A nanobody against a TAPETUM DETERMINANT 1-like protein

An isoleucine on a strand of the target was the landmark of this site, offering a binder both a greasy side chain to lean against and a backbone to pair with. The target was a TAPETUM DETERMINANT 1-like protein from the Pentapetalae, a group of flowering plants, and the binder was a nanobody. All structures and outcomes here were computed, so they describe the predicted quality of an interface and have no experiments behind them.

The target sequence, possibly a single domain of the protein, was: MKIRSTLTSSLLFLGILAFVAAGERSEARRMLEDKCRKSDIEINQSPTVPLPSGIPTYKVEIANTCVSGCNISNIHLSCGGFSSARLINPTIFKRLSYNDCLVNDGKPLSSGAIISFDYANSFRYVLSVSSVACV

The starting nanobody was: QVQLVESGGGLVQAGGSLRLSCAASGIDISSHPVAWYRQDPGKQRALVARIFGIGTISYDDSVKGRFTISRDNAKNTVHLQMNSLKPEDTAVYYCNAGRVGNGIEYWGQGTQVTVSS

Predicted starting complex, target first:
């Protein structure tokens, strides 16, 4: 159970109140905290210096932009047939299967944190968030 | 040793401007998310603005359109331009270098901003 920010401005959220009776005290956790969303994870790519062979390279930055302080785990990306001529540390980013790549080995990425890596391919992959788990 | 040093705080009249600077040593801020937080007496620190490595920027709603965060990678420095200041902006402002992966974050000592009516 996870939340925050805007409990004050949302006094009329009756559905939220139905769940609170169980929580505060402990889960709280946590509370009117704020559910995370896939859109809290932002992915940016930019070209970098090619390999000596001339193969293009790209820097990828994955950021948890959640303003409310939410931590986000099990971040999966749609990545097509992702491959790289440059080795990537698999605890940072790895392909699990066609069109399914795992970020940070499934571990939580804290609010305001980033993780990044470079890949080398003649093809620039479209990377998009397919699923997340809120912590 | 990592060190973040804020400067540029002070006393200013409402409607005025200030520019805060955060000079970093011991880390390369181009590889960290960098943020400004502020703290009112008796309250927790609250995010004001954050800039991420490739340039994504987030602002708290109360400062959008008035404050601008920027990064000077050559000087290893982050700035907060604060325009149209209000008495409600009075706080201690802290620089923060955010986590990379599962690493740690770093904080400066803070600089006082006081906005008089």
């Amino acid at each position: 159970m996870k939340i925050r920010s805007t409990l004050t401005s949302s006094l009329l959220f009756l559905g939220i109140l139905a769940f609170v009776a169980a929580g505060e005290r402990s889960e709280a956790r946590r509370m009117l905290e704020d559910k995370c969303r896939k859109s809290d994870i932002e992915i940016n790519q930019s070209p970098t210096v090619p390999l000596p062979s001339g193969i293009p390279t790209y820097k990828v930055e994955i950021a948890n932009t959640c303003v409310s302080g939410c931590n986000i785990s099990n971040i999966h990306l749609s990545c097509g047939g992702f491959s790289s001529a440059r080795l990537i540390n698999p605890t940072i980013f790895k392909r699990l299967s066609y069109n399914d790549c795992l970020v940070n080995d499934g571990k939580p990425l804290s609010s305001g944190a980033i993780i990044s890596f470079d890949y080398a391919n003649s093809f620039r992959y479209v990377l998009s968030v397919s699923s997340v788990a809120c912590v | 040793q990592v060190q973040l040093v804020e400067s540029g705080g002070g006393l200013v009249q409402a409607g005025g401007s200030l520019r805060l600077s955060c000079a970093a040593s011991g880390i390369d801020i181009s590889s960290h998310p960098v943020a400004w937080y502020r703290q009112d007496p008796g309250k927790q620190r609250a995010l004001v603005a954050r800039i991420f490595g490739i340039g994504t920027i987030s602002y708290d709603d109360s400062v959008k359109g008035r404050f601008t965060i920027s990064r000077d990678n050559a000087k290893n420095t982050v700035h907060l331009q604060m325009n149209s200041l209000k008495p409600e902006d009075t706080a201690v402002y802290y620089c923060n270098a955010g986590r990379v992966g599962n690493g740690i974050e770093y904080w400066g000592q803070g600089t006082q901003v006081t906005v008089s009516s």

Residues are numbered sequentially along each chain, without an antibody numbering scheme. The landmark was the target's Ile114. In the starting model, the binder's CDR3 paired with its backbone through Arg99 and Gly101, while Pro33, Phe52 and Val100 packed against it. CDR2 reached across to the target's Glu42, Asn44 and Glu61, and the framework residue Leu47 rested on the target's Val67. Each variant was compared with the parent sequence, meaning the best design up to that point, and every mutation was in the binder.

The first variant, R50V in CDR2, underperformed by a wide margin in silico. Arg50 had lain against the target's Gly112, and with valine there the nanobody could not be placed with confidence. Glycine has no side chain to offer a partner, so a long residue may have been needed to reach that part of the surface.

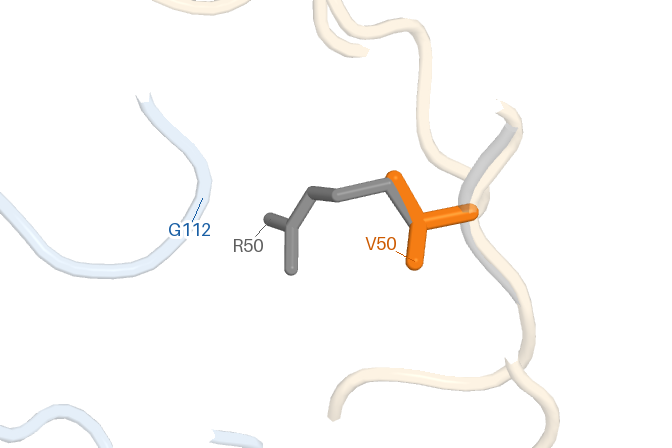
R50V laid onto the parent's pose near target Gly112, with the old side chain in gray, the new one in orange and target residues in blue. Each close-up shows one of several predicted models, with close polar atoms joined by dashes; the text follows the consensus of the predictions, so the two can differ.

T56V, also in CDR2, was predicted to be severely damaging. Thr56 had formed hydrogen bonds with the target's Glu42 and Asn44, and the variant yielded no reliable pose. Valine is nearly the same shape as threonine but has a methyl in place of the hydroxyl, which suggested that hydrogen bonding was what this polar patch required.

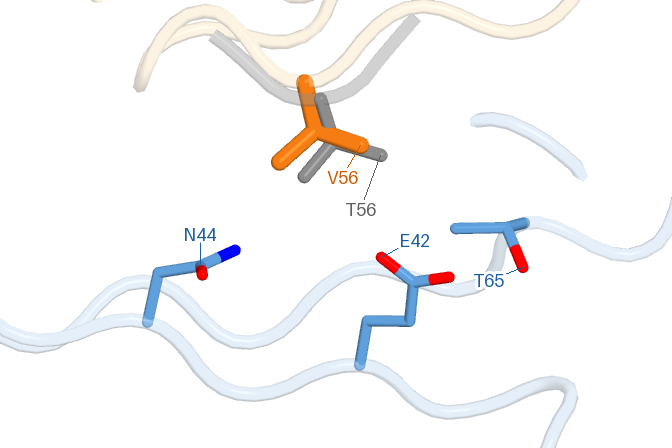
T56V laid onto the parent's pose, with target Glu42, Asn44 and Thr65.

With F52L, the design underperformed in silico. The ring of Phe52 in CDR2 had spread over the target's Ala63, Thr65, Gly112 and Ile114, whereas leucine kept only Ala63. Both side chains are hydrophobic, so the likely difference was the broad, flat face that let phenylalanine span neighbouring strands.

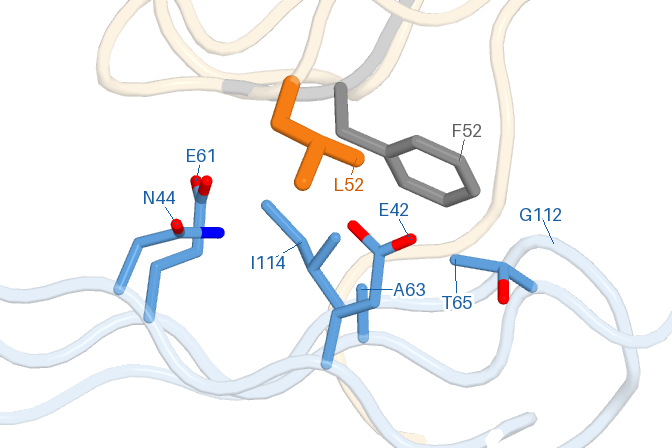
F52L among target residues including Ala63, Thr65, Gly112 and Ile114.

The mutation I54F was predicted to be advantageous. Ile54 in CDR2 had packed against the target's Asn44 and Glu61, with a backbone hydrogen bond to the latter. Phenylalanine gave up that bond but kept the packing and extended it to Gln45 and Ser46. Elsewhere, contact with the target's Ala113 passed from the binder's Pro33 to Arg99. Even polar residues offer carbon surfaces to a ring, and the wider coverage probably outweighed the lost bond. This variant became the parent sequence.

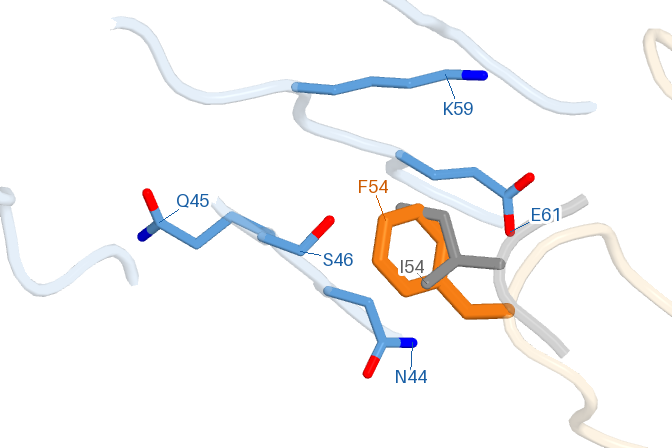
I54F beside target Asn44, Gln45, Ser46 and Glu61.

On that background, R50G underperformed heavily in silico. Removing the side chain that had covered the target's Gly112 left no trustworthy pose. The result echoed valine and again pointed to a need for arginine's reach or polar tip, although glycine may also have loosened the binder's own structure.

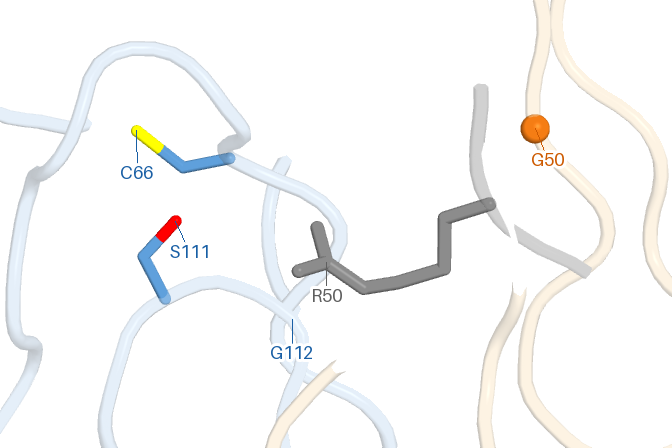
R50G near target Cys66, Ser111 and Gly112.

N102G in CDR3 was predicted to be tolerated, leaving the design about level with its parent. Asn102 had been hydrogen-bonded to the target's Asn104, while glycine made no lasting contact, and the binder's Phe54 picked up the target's Glu42. The bond to Asn104 seemed dispensable, perhaps because water can readily replace such a partner. The parent sequence was retained.

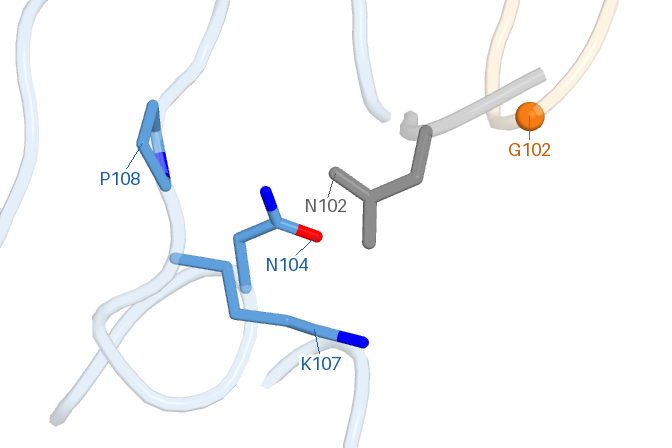
N102G near target Asn104, Lys107 and Pro108.

Combining G98L with N102G was predicted to be highly damaging. Gly98 in CDR3 had only grazed the target's Gly112. Leucine packed against Gly112 and Ala113, but the nanobody shifted, and Arg99 and Gly101 lost their backbone bonds to the target's Ile114. Arg99 also left Ala113, position 102 again lost Asn104, and a new bond from the binder's Ser58 to the backbone of the target's Thr65 did not compensate. Since N102G alone had been neutral, the leucine was the likely cause, its bulk apparently prying CDR3 off the strand.

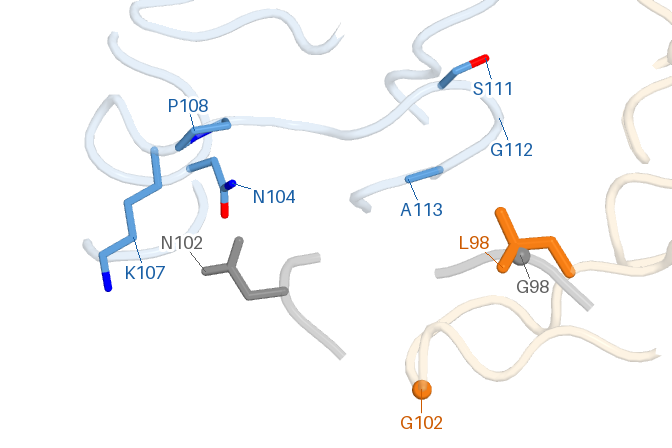
G98L and N102G, with target residues including Asn104, Gly112 and Ala113.

The pair G53T and V100N neither outperformed nor underperformed the parent in silico. In CDR2, Thr53 hydrogen-bonded to the target's Glu61, as the glycine backbone had, and added packing on Ile114. In CDR3, Asn100 leaned on Ile114 as valine had. The binder's Phe52 gained the target's Asn64 and Phe54 gained Glu42, while Asn102 lost its bond to Asn104. Both positions appeared to accept modest polar side chains, though opposing effects could have cancelled. Neither mutation was kept.

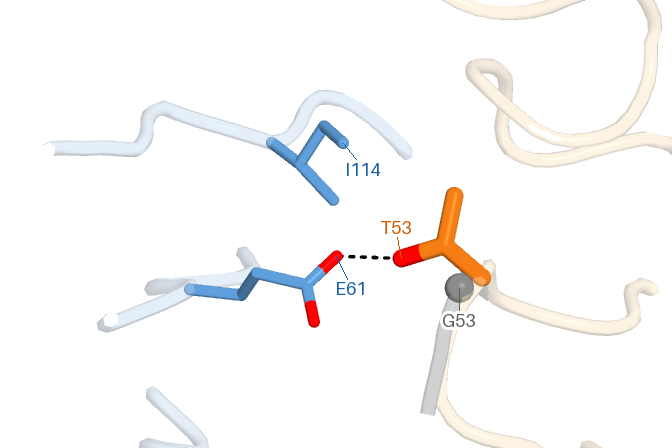
G53T beside target Glu61 and Ile114.

A variant carrying S58N and G101S outperformed the parent in silico. Ser58 in CDR2 had merely brushed the target's Thr65 and Val67, and the longer asparagine settled against Val67. Ser101 preserved the backbone pairing with Ile114 and added a hydrogen bond to the backbone of the target's Ser116. The binder's Phe54 gained Glu42, and Arg99 let go of Ala113. These small additions plausibly filled out the interface without disturbing it, but their separate contributions were unknown. Both were carried forward, with I54F, in the new parent sequence.

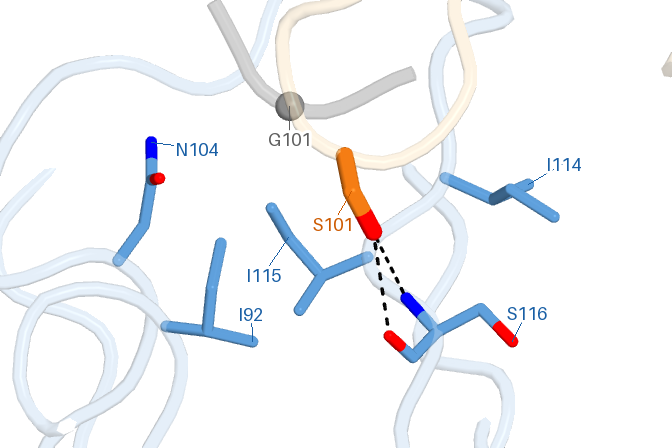
G101S alongside target Ile114, Ile115 and Ser116.

F52D together with F54V was predicted to be very damaging. In the parent, Phe52 covered the patch around the target's Gly112 and Ile114, and Phe54 lay on Glu42, Asn44, Glu61 and Ala63. Without the rings, the nanobody took a different pose. Asp52 packed on the target's Asn44 and bonded to the backbone of Gln45, while Val54 paired with that backbone and touched Gln45, Ser46, Pro47, Tyr58 and Arg124. A charge was probably ill suited to the largely nonpolar patch that Phe52 had occupied, though the smaller residue at 54 could also have contributed.

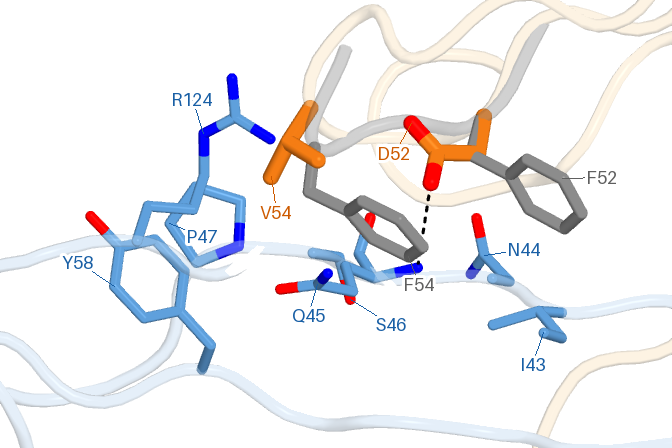
F54V and F52D, with the old binder laid onto the new pose near target Asn44, Gln45, Ser46, Pro47, Tyr58 and Arg124.

The variant with F52V and S101W also underperformed badly in silico, and no dependable pose emerged. Valine removed the ring that had bridged the target's Ala63 and Ile114, while tryptophan put great bulk where serine had bonded to the backbones of Ile114 and Ser116. Either change might have been enough.

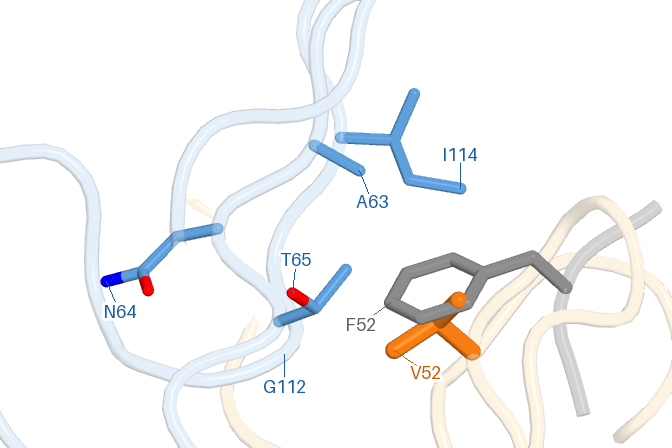
F52V near target Ala63, Thr65, Gly112 and Ile114.

Pairing S31L with F52L was predicted to be strongly damaging. Ser31 in CDR1 had been in only glancing contact with the target's Ile114, which Phe52 packed against, and the variant's position on the target was left uncertain. F52L had already been unfavourable alone, but on an earlier parent, so the larger loss could not be firmly assigned to Leu31.

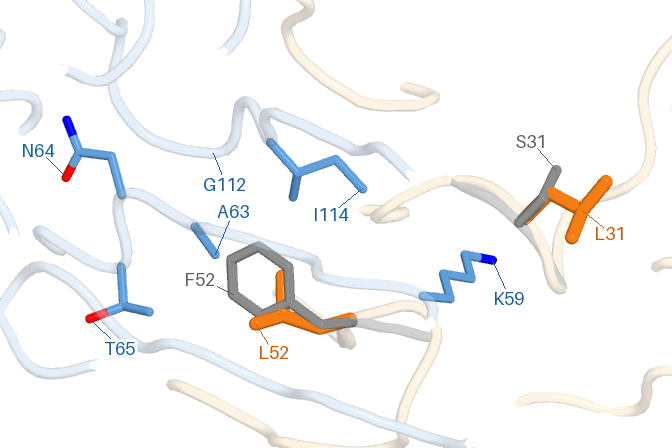
F52L and S31L laid onto the parent's pose, with target residues including Ala63, Thr65, Gly112 and Ile114.

With R50A and N58H, the design underperformed sharply in silico and had no convincing placement. In this parent, Arg50 both covered the target's Gly112 and hydrogen-bonded to Ser111, while Asn58 rested on Val67. Alanine could hardly replace arginine's reach, in keeping with the earlier changes at 50, so little could be learned about histidine at 58.

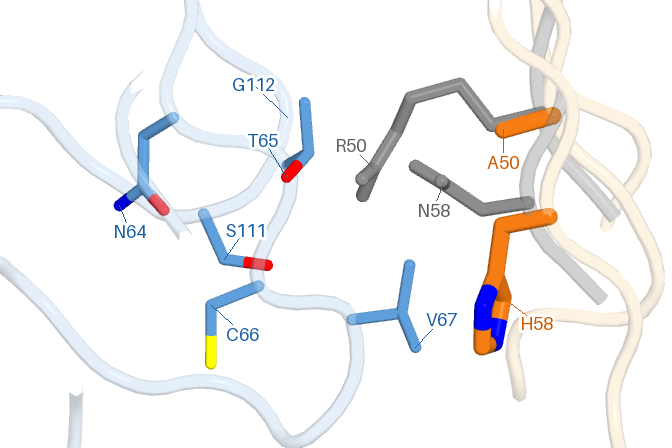
R50A and N58H near target Thr65, Val67, Ser111 and Gly112.

R50T combined with N102M was likewise predicted to do great damage, and no pose could be trusted. The mutations replaced the side chains that had bonded to the target's Ser111 and Asn104. Given the earlier single mutations, the arginine was the more probable loss, with threonine polar but seemingly too short. A penalty from methionine could not be excluded.

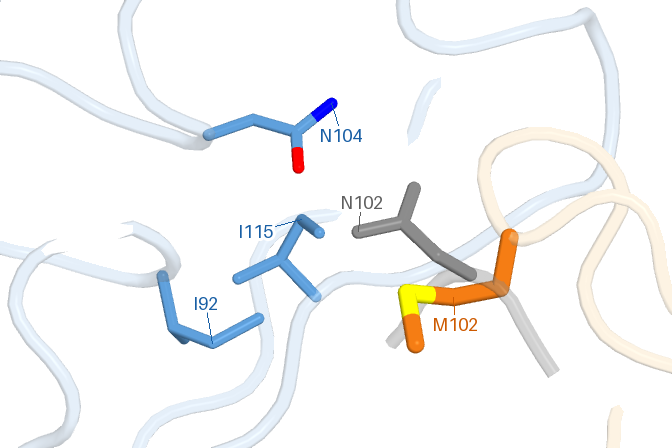
N102M near target Ile92, Asn104 and Ile115.

The combination of S101I and N102A substantially underperformed the parent in silico. Ile101 kept the backbone pairing with the target's Ile114 and packed on Ile115, but the bond to Ser116 was gone, and Ala102 lost touch with Asn104. The binder's Val100 came off Ile114 and Pro33 off Gly112, although Arg99 regained Ala113. Because glycine had been tolerated at 102, a branched side chain unsettling CDR3 at 101 was the likelier explanation, though it was not tested alone.

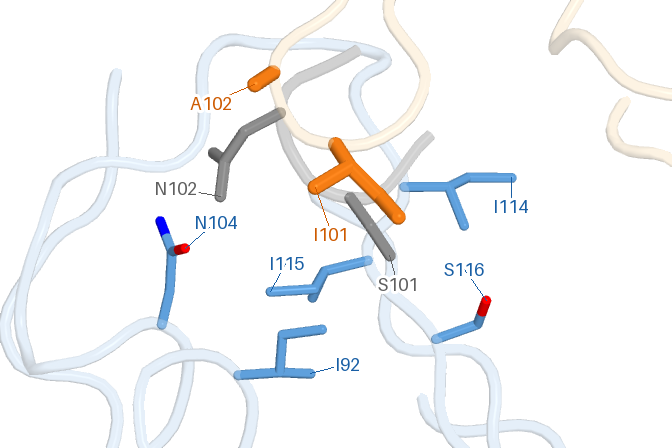
S101I and N102A beside target Asn104, Ile114, Ile115 and Ser116.

The best design overall carried I54F, S58N and G101S. It far outperformed the starting nanobody in silico, and its interface was predicted with confidence.

Its sequence was: QVQLVESGGGLVQAGGSLRLSCAASGIDISSHPVAWYRQDPGKQRALVARIFGFGTINYDDSVKGRFTISRDNAKNTVHLQMNSLKPEDTAVYYCNAGRVSNGIEYWGQGTQVTVSS

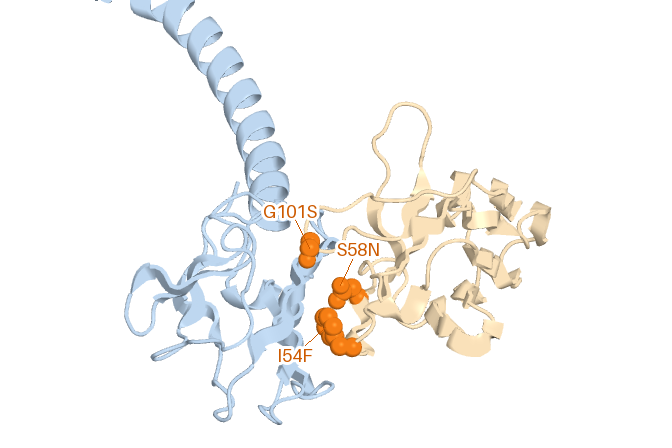
The final complex, with the target in pale blue, the binder in pale orange and the side chains that differ from the start as orange spheres.

Taken together, the predictions favoured an interface carried by CDR2 and by the pairing of binder residues 99 and 101 with the backbone of the target's Ile114. In CDR2, they favoured a long arginine at 50 reaching Ser111 and Gly112, an aromatic ring at 52 spanning Ala63 to Ile114, another at 54 over Asn44 and Glu61, and a hydroxyl at 56 for Glu42. Asparagine at 58 against Val67 and serine at 101 beside Ser116 were favoured as a pair, while 53, 100 and 102 allowed some latitude. The changes to avoid, by these predictions, were shortening Arg50, removing the ring at 52 or the hydroxyl at 56, and adding bulk at 98 and probably 101, where CDR3 lay close against the target's strand.